The target is a PIN domain-containing protein from the DPANN group of archaea, and the sequence used here may be just one domain of it. Its binding site spans helices and neighbouring loops, mixing hydrophobic side chains with charged ones. The binder is an antibody Fv.

Target sequence: MYFFDTYAIIELMKKNPNYERFGDFKIVTSVMNIGELYNIILREKGKAEADNWFGNFNFELVEISPEVMIKSVYFRYLNKNKNISSTDSVGYTLALKHNLKFLTVDKQFEKMSNVEFVK

Starting antibody: VH: EVKLEESGGGLVQPGGSMKLSCAASGFSFRTYWMDWVRQSPEKGLEWVAEIGNVLNDYAIHYAESVKGRFTVSRDDSKSSVYLQMNSLRAEDTGIYYCSGYWQRYWGQGTLVTVSA VL: QVVLTQSPGIMSASPGEKVTITCSASSSVDYMYWFQQKPGTSPKLWIYSTNYLASGVPARFRGSGSGTSYSLTISRMEAEDAATYYCQQRTDSSQTFGGGTKLEIK

Computed backbone of the complex, before any changes:
Amino acid sequence: MYFFDTYAIIELMKKNPNYERFGDFKIVTSVMNIGELYNIILREKGKAEADNWFGNFNFELVEISPEVMIKSVYFRYLNKNKNISSTDSVGYTLALKHNLKFLTVDKQFEKMSNVEFVK
Amino acid sequence: EVKLEESGGGLVQPGGSMKLSCAASGFSFRTYWMDWVRQSPEKGLEWVAEIGNVLNDYAIHYAESVKGRFTVSRDDSKSSVYLQMNSLRAEDTGIYYCSGYWQRYWGQGTLVTVSA
Amino acid sequence: QVVLTQSPGIMSASPGEKVTITCSASSSVDYMYWFQQKPGTSPKLWIYSTNYLASGVPARFRGSGSGTSYSLTISRMEAEDAATYYCQQRTDSSQTFGGGTKLEIK
């Protein structure tokens, strides 16, 4: 089971062959990742396309609690030299909490525990 | 249950035209690439065309053997993909399959026979 | 255009026998795919991304290889494995299939 970061979802849907095997899993992610993905489609293709795409997208959301937010902020503080986004910090924290591997295209996570780095 | 159903095949003369349809159900059709693949005794399996989704600007690619003669399209509101075939040749004869979801789902195919 | 050459074209195997089917590519590819087809049916994805079994495929099947040389192996042939097997490669804007290997049960 995997927690999909935003760009992992994009690579899967763009038919990146390195992501094919992850298509067999339910896409587990967070509302922050959904917002980021929607924004990418909105800016590139407009509201009608973004709304259409999300109307048929099948994913499972994990909840972001205050505890998760606090832990993710501290994680980001400890890694402030790496320029890790809030969305990724929350995603990584959620993956650890739910015993999921953090699936990411971001090389900054490659050496971290509980990560599936795929470019 | 996932289902892909091709239709529109039949007998056509060389130089003629034909449009194939594929109706899909049971999966998130608009989020996946779709393919046409054909099969004949002489050439076996032969990929024909693919069509993508919004994330790749509905990119379209064709096999060299059909480029300029065939047009693939999709209608996401009808969960359908189409193959317009023009300037048909005898070597285009075969069973045409619609396929999707990384080619995990296939229809039963529709026979196209190009013969005088 | 990447040309795939399968070997052998036709073969027979007794129940329990190890089977190996090969696929050579004219230039290096990142992944190989395998399809199983029985008479009167559509092709079924059997092995994807070189070494992953598709849903419902028995564990006796194995895919392997890299670069220009790939294989499908059945550790112990069963009667239900008699079929035609096709290898496939996918590049950025093109896909090609091998010519097929017909596997028969003795």

All structures and outcomes here come from computed predictions of the interface, and no affinity has been measured. Numbering runs sequentially along each chain rather than following an antibody scheme. Antibody residues are marked heavy or light, and unmarked residues belong to the target.

Round 1 changes heavy tyrosine 58 to arginine in CDR-H2 and heavy tyrosine 101 to arginine in CDR-H3. The tyrosines hydrogen-bond to Glu49 and the Gly23 backbone, respectively. The variant ranks about level with the starting antibody, which stays the best design so far. Heavy Arg58 forms a salt bridge with Glu49 and heavy Arg101 keeps the backbone bond, so each probably just trades one polar contact for another.

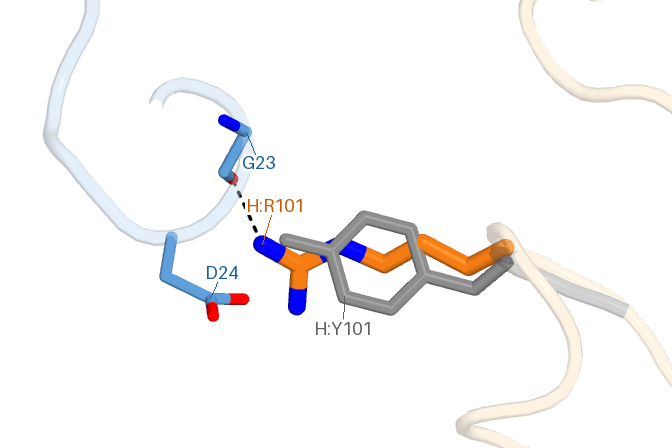
Heavy tyrosine 101 to arginine beside Gly23 and Asp24, with the old side chain gray, the new one orange and target residues blue. Dashes in these pictures mark polar contacts in a single prediction; the description keeps to bonds found in a majority of the models.

Round 2 pairs heavy serine 28 to threonine in CDR-H1 with light tyrosine 52 to arginine in CDR-L2. The serine hydrogen-bonds to the Asn56 backbone, while the tyrosine lies against Arg21 and bonds to it. Predicted affinity is essentially unchanged, and neither substitution is kept. Heavy Thr28 exchanges its bond for contact with Phe59. Light Arg52 still rests against Arg21, apparently tolerating the like charge.

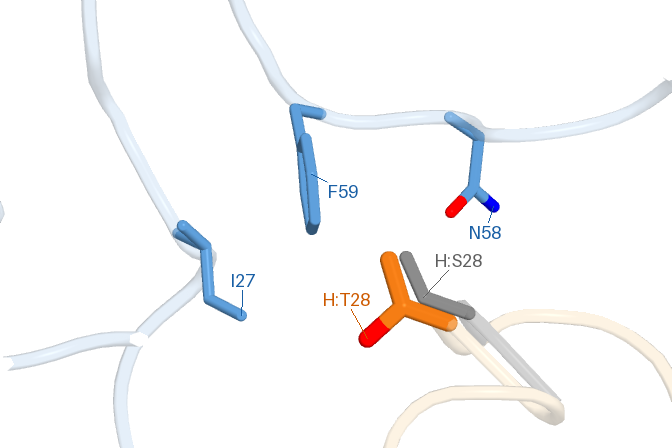
Heavy serine 28 to threonine near Ile27, Asn58 and Phe59, with the old binder overlaid on the new pose.

Round 3 tries heavy arginine 30 to methionine and light tyrosine 48 to tryptophan. The arginine, in CDR-H1, touches Asn52 and Asn56. The framework tyrosine lies against Glu20 and Arg21 and hydrogen-bonds to Asp24. By the model, this variant is far less likely to bind, and it is dropped. It cannot be placed reliably on the target, so there are no new contacts to explain the loss or assign it to either substitution.

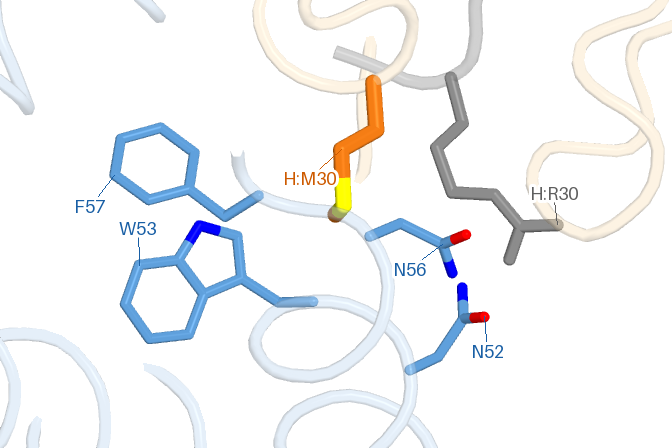
Heavy arginine 30 to methionine, with Asn52, Trp53, Asn56 and Phe57.

In round 4, the substitutions are heavy tryptophan 33 to threonine in CDR-H1 and heavy leucine 55 to tyrosine in CDR-H2. The tryptophan leans on Lys15, and the leucine nestles among Met13, Ile41 and Trp53. The pair is expected to reduce affinity sharply and is discarded. No dependable binding geometry emerges. Threonine may be too short to cover the lysine, or tyrosine too bulky for the hydrophobic patch.

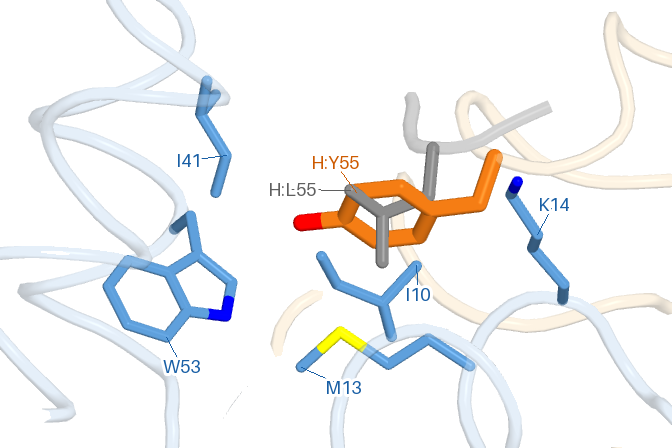
Heavy leucine 55 to tyrosine among Ile10, Met13, Lys14, Ile41 and Trp53.

Round 5 combines heavy arginine 30 to glycine with light tyrosine 52 to arginine. The outgoing arginine touches Asn52 and Asn56, and the tyrosine engages Arg21. The modelled interaction gets much stronger, making this the best design so far. Heavy Gly30 only grazes Met13, but its neighbours find new partners: heavy Ser28 meets Asn58 and Phe59, and heavy Thr31 leaves Trp53 for Met13. Light Arg52 sits against Arg21 as in round 2. A reseated CDR-H1 may explain the gain, although neither substitution is tested alone.

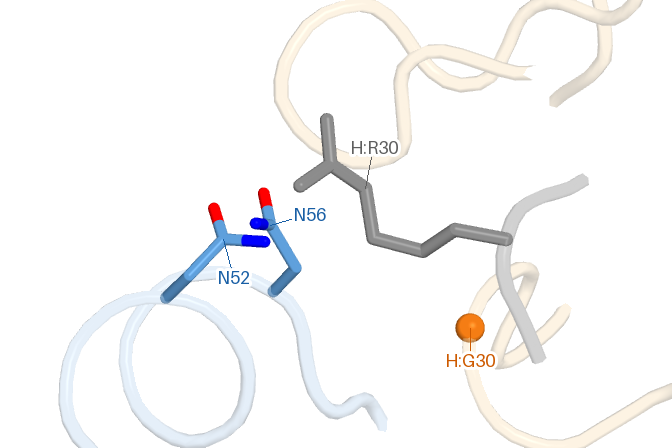
Heavy arginine 30 to glycine beside Asn52 and Asn56.

Round 6 changes heavy tyrosine 32 to glycine, at a CDR-H1 position that touches Leu12. The variant ranks higher and is carried forward. The glycine has no lasting contact of its own, but the heavy Gly30 backbone now hydrogen-bonds to Trp53, and heavy Thr31 reaches Ile27 and Phe59. Heavy Tyr58 and heavy Tyr101 lose their hydrogen bonds. The benefit seems indirect, perhaps from the loop settling differently in this sequence context.

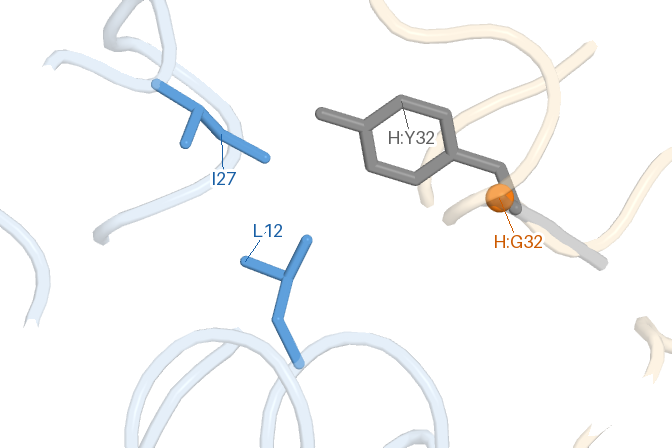
Heavy tyrosine 32 to glycine near Leu12 and Ile27.

Round 7 tests heavy tryptophan 33 to glutamine. In the best design so far, this tryptophan covers Lys15 and hydrogen-bonds to the Met13 backbone. The result is far inferior by the score and is rejected. Glutamine hardly reaches Lys15, the Met13 bond disappears, and the CDR-H1 contacts gained in round 6 are lost. The broad indole ring probably both cradles the lysine's hydrocarbon chain and steadies the loop, which would also fit round 4.

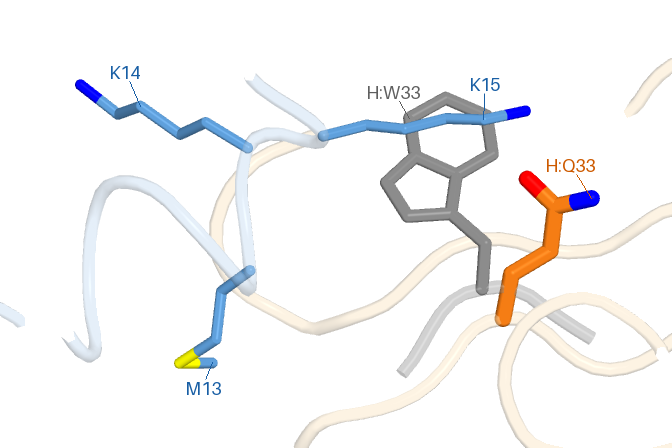
Heavy tryptophan 33 to glutamine, with Met13, Lys14 and Lys15.

Round 8 makes two CDR-H2 substitutions, heavy asparagine 53 to histidine and heavy aspartate 57 to glycine. The asparagine touches Met13 and bonds to its backbone, while the aspartate forms a salt bridge with Lys45. Predicted affinity falls steeply, so both original residues stay. The model finds no trustworthy arrangement for this complex. Glycine cannot make the salt bridge and histidine may not fit the backbone bond, but their effects cannot be separated.

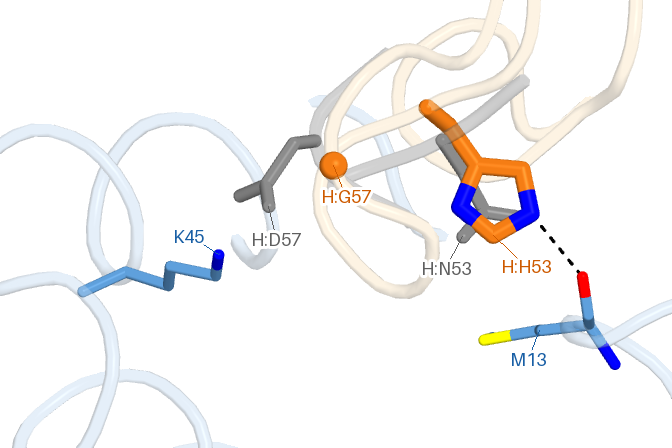
Heavy asparagine 53 to histidine and heavy aspartate 57 to glycine, with Met13 and Lys45.

Round 9 brings heavy threonine 31 to isoleucine together with heavy aspartate 57 to isoleucine. The threonine touches Met13, Ile27 and Phe59, and the aspartate pairs with Lys45. This variant ranks far lower and is set aside. Heavy Ile31 keeps the same partners, while heavy Ile57 touches Lys45 without offering a countercharge. CDR-H3 also loses contacts with Leu12, Tyr19 and Glu20. The missing salt bridge is a plausible cause, shared with round 8, though crowding by heavy Ile31 remains possible.

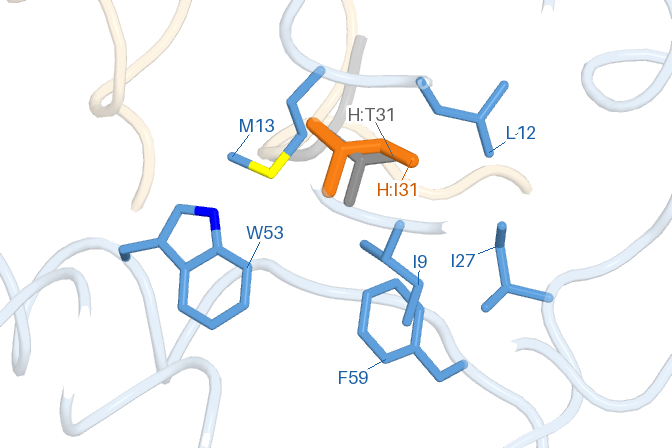
Heavy threonine 31 to isoleucine among Ile9, Leu12, Met13, Ile27, Trp53 and Phe59.

Round 10 tries heavy threonine 31 to valine and heavy tyrosine 101 to valine. The threonine sits among Met13, Ile27 and Phe59, and the tyrosine now rests on Leu12 and Gly23. Together they are expected to enhance affinity, and both join the best design so far. Heavy Val31 adds Ile9 and Leu12 to its partners, while heavy Val101 retains only Gly23. Valine has threonine's shape with a methyl replacing the hydroxyl, which should suit this hydrophobic pocket, but either substitution could contribute.

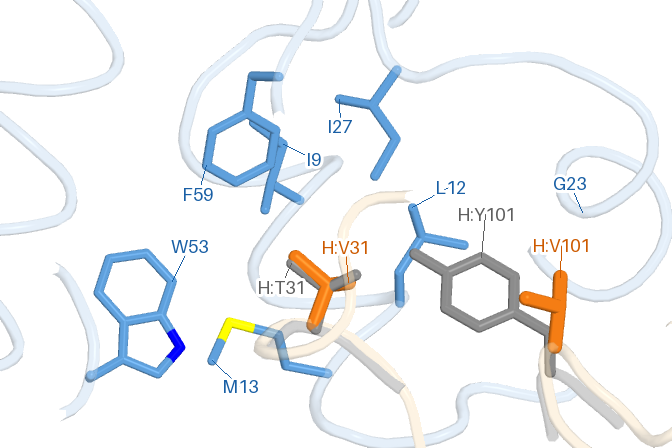
Heavy threonine 31 to valine and heavy tyrosine 101 to valine, with Ile9, Leu12, Met13, Gly23, Ile27, Trp53 and Phe59.

Round 11 changes heavy serine 28 to alanine and heavy glycine 32 to tyrosine. The serine bonds to the Asn58 backbone and touches Phe59, whereas the glycine has no steady partner. The variant is superior by the score, and both substitutions are adopted. Heavy Ala28 bonds to Asn58 through its own backbone and still meets Phe59. The restored heavy Tyr32 contacts Leu12 and Ile27, and heavy Trp102 regains Leu12 and Tyr19. Since removing this tyrosine helps in round 6, its value may depend on its neighbours, although the alanine could also account for the gain.

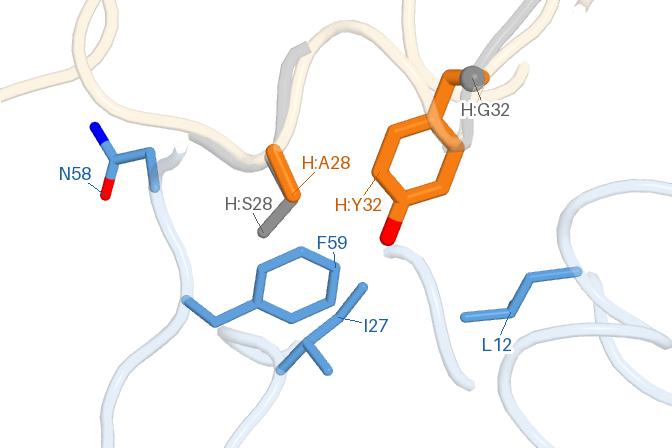
Heavy serine 28 to alanine and heavy glycine 32 to tyrosine, with Leu12, Ile27, Asn58 and Phe59.

In round 12, heavy valine 54 to glycine accompanies heavy arginine 104 to lysine. The CDR-H2 valine touches Ile41, Lys45 and Trp53. The CDR-H3 arginine lies over Gly23, bonds to the Glu20 backbone and forms a salt bridge with Asp24. The modelled interaction gets weaker, and the pair is not kept. Heavy Gly54 merely brushes the valine's partners, while heavy Lys104 preserves the salt bridge but loses the backbone bond. Either loss could matter.

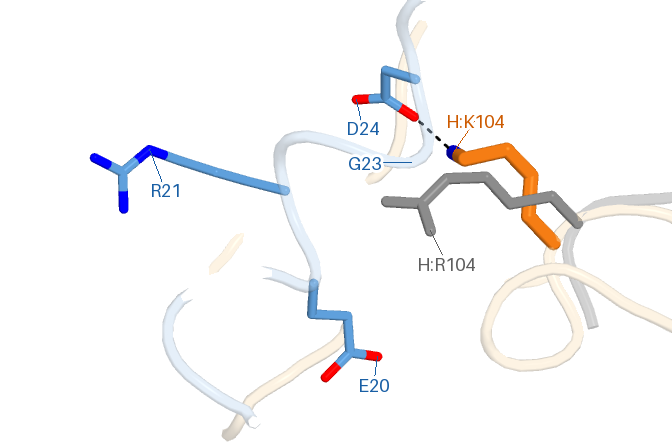
Heavy arginine 104 to lysine beside Glu20, Arg21, Gly23 and Asp24.

Round 13 applies heavy glycine 30 to arginine and heavy valine 101 to tyrosine, both starting residues. The glycine's backbone bonds to Trp53, and the valine touches Gly23. The model rates this variant less likely to bind, leaving the best design so far unchanged. Heavy Arg30 adds bonds to the Trp53 and Phe54 backbones, and heavy Tyr101 to those of Gly23 and Phe25. However, heavy Tyr32 loses Ile27 and heavy Val54 loses Lys45. The new bonds may not repay the disturbed packing and the cost of shedding water.

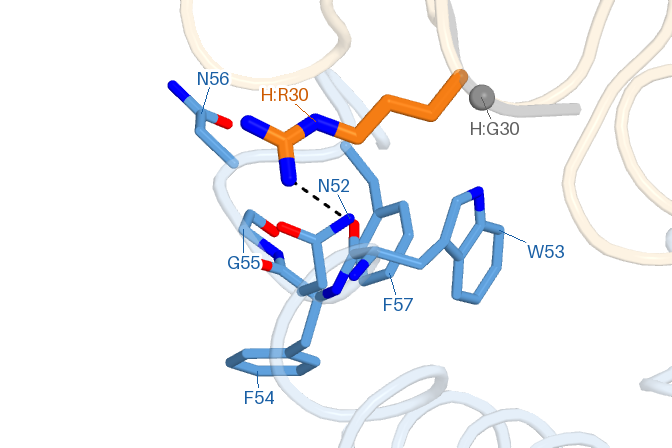
Heavy glycine 30 to arginine, with Asn52, Trp53, Phe54, Gly55, Asn56 and Phe57.

Round 14 tests heavy glycine 30 to isoleucine, where the glycine again offers only its backbone bond to Trp53. The ranking is about the same, and glycine stays. Heavy Ile30 keeps that bond and lies against Trp53, Phe54, Phe57 and Phe59, while heavy Ser77 loses a hydrogen bond to Asn52. There is evidently room for a side chain here, though the extra packing brings no predicted benefit.

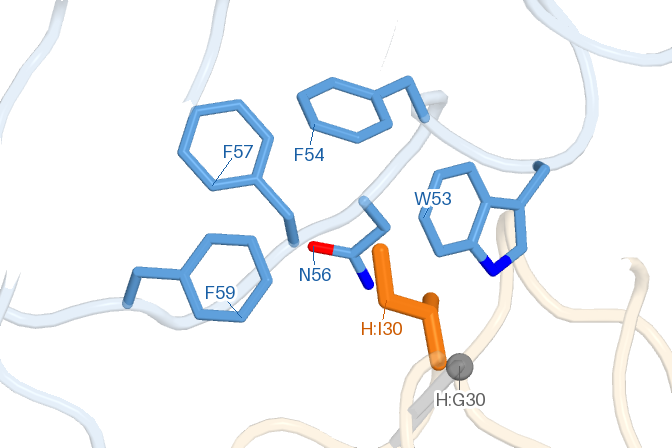
Heavy glycine 30 to isoleucine near Trp53, Phe54, Asn56, Phe57 and Phe59.

The best design overall comes from round 11. It ranks far higher than the starting antibody, and its interface is predicted with confidence. It carries heavy Ala28, Gly30, Val31 and Val101 plus light Arg52, with heavy Tyr32 back in place.

Final antibody: VH: EVKLEESGGGLVQPGGSMKLSCAASGFAFGVYWMDWVRQSPEKGLEWVAEIGNVLNDYAIHYAESVKGRFTVSRDDSKSSVYLQMNSLRAEDTGIYYCSGVWQRYWGQGTLVTVSA VL: QVVLTQSPGIMSASPGEKVTITCSASSSVDYMYWFQQKPGTSPKLWIYSTNRLASGVPARFRGSGSGTSYSLTISRMEAEDAATYYCQQRTDSSQTFGGGTKLEIK

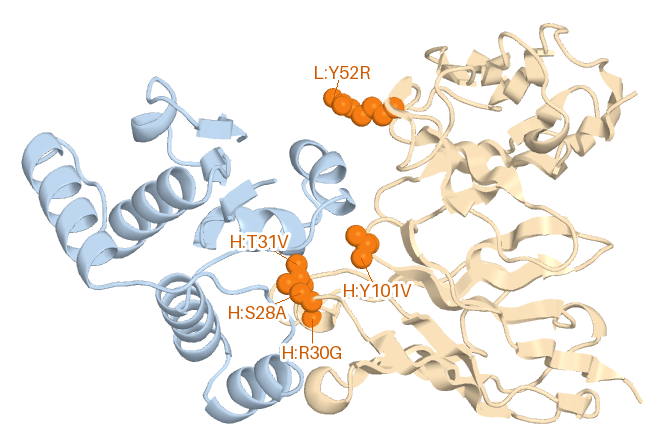
The whole final complex, with the target pale blue, the binder pale orange and side chains that differ from the start as orange spheres.

Against this target, the predictions favor a CDR-H1 fitted closely to the hydrophobic surface of Ile9, Leu12, Met13, Ile27 and Phe59. That means a compact nonpolar side chain such as valine at heavy 31, backbone hydrogen bonds from heavy 28 and 30, and glycine or isoleucine at heavy 30. The best-supported single requirement is tryptophan at heavy 33, over Lys15.

Around this core, the favored design keeps hydrophobic heavy Val54 and Leu55, heavy Asn53 for the Met13 backbone, and heavy Trp102 across Leu12, Lys15, Tyr19 and Glu20. It also matches charges, pairing heavy Glu50 with Lys15, heavy Asp57 with Lys45, heavy Arg104 with Asp24 and light Arg90 with Glu20. Several of these residues are never varied, and others only in pairs.

The predictions argue against shrinking heavy Trp33 and, less certainly, against removing the charge at heavy 57, stripping the side chain from heavy 54, or restoring heavy Arg30 and Tyr101 together. Added contacts alone are a poor guide, so each substitution is best judged with the rest of the interface in view.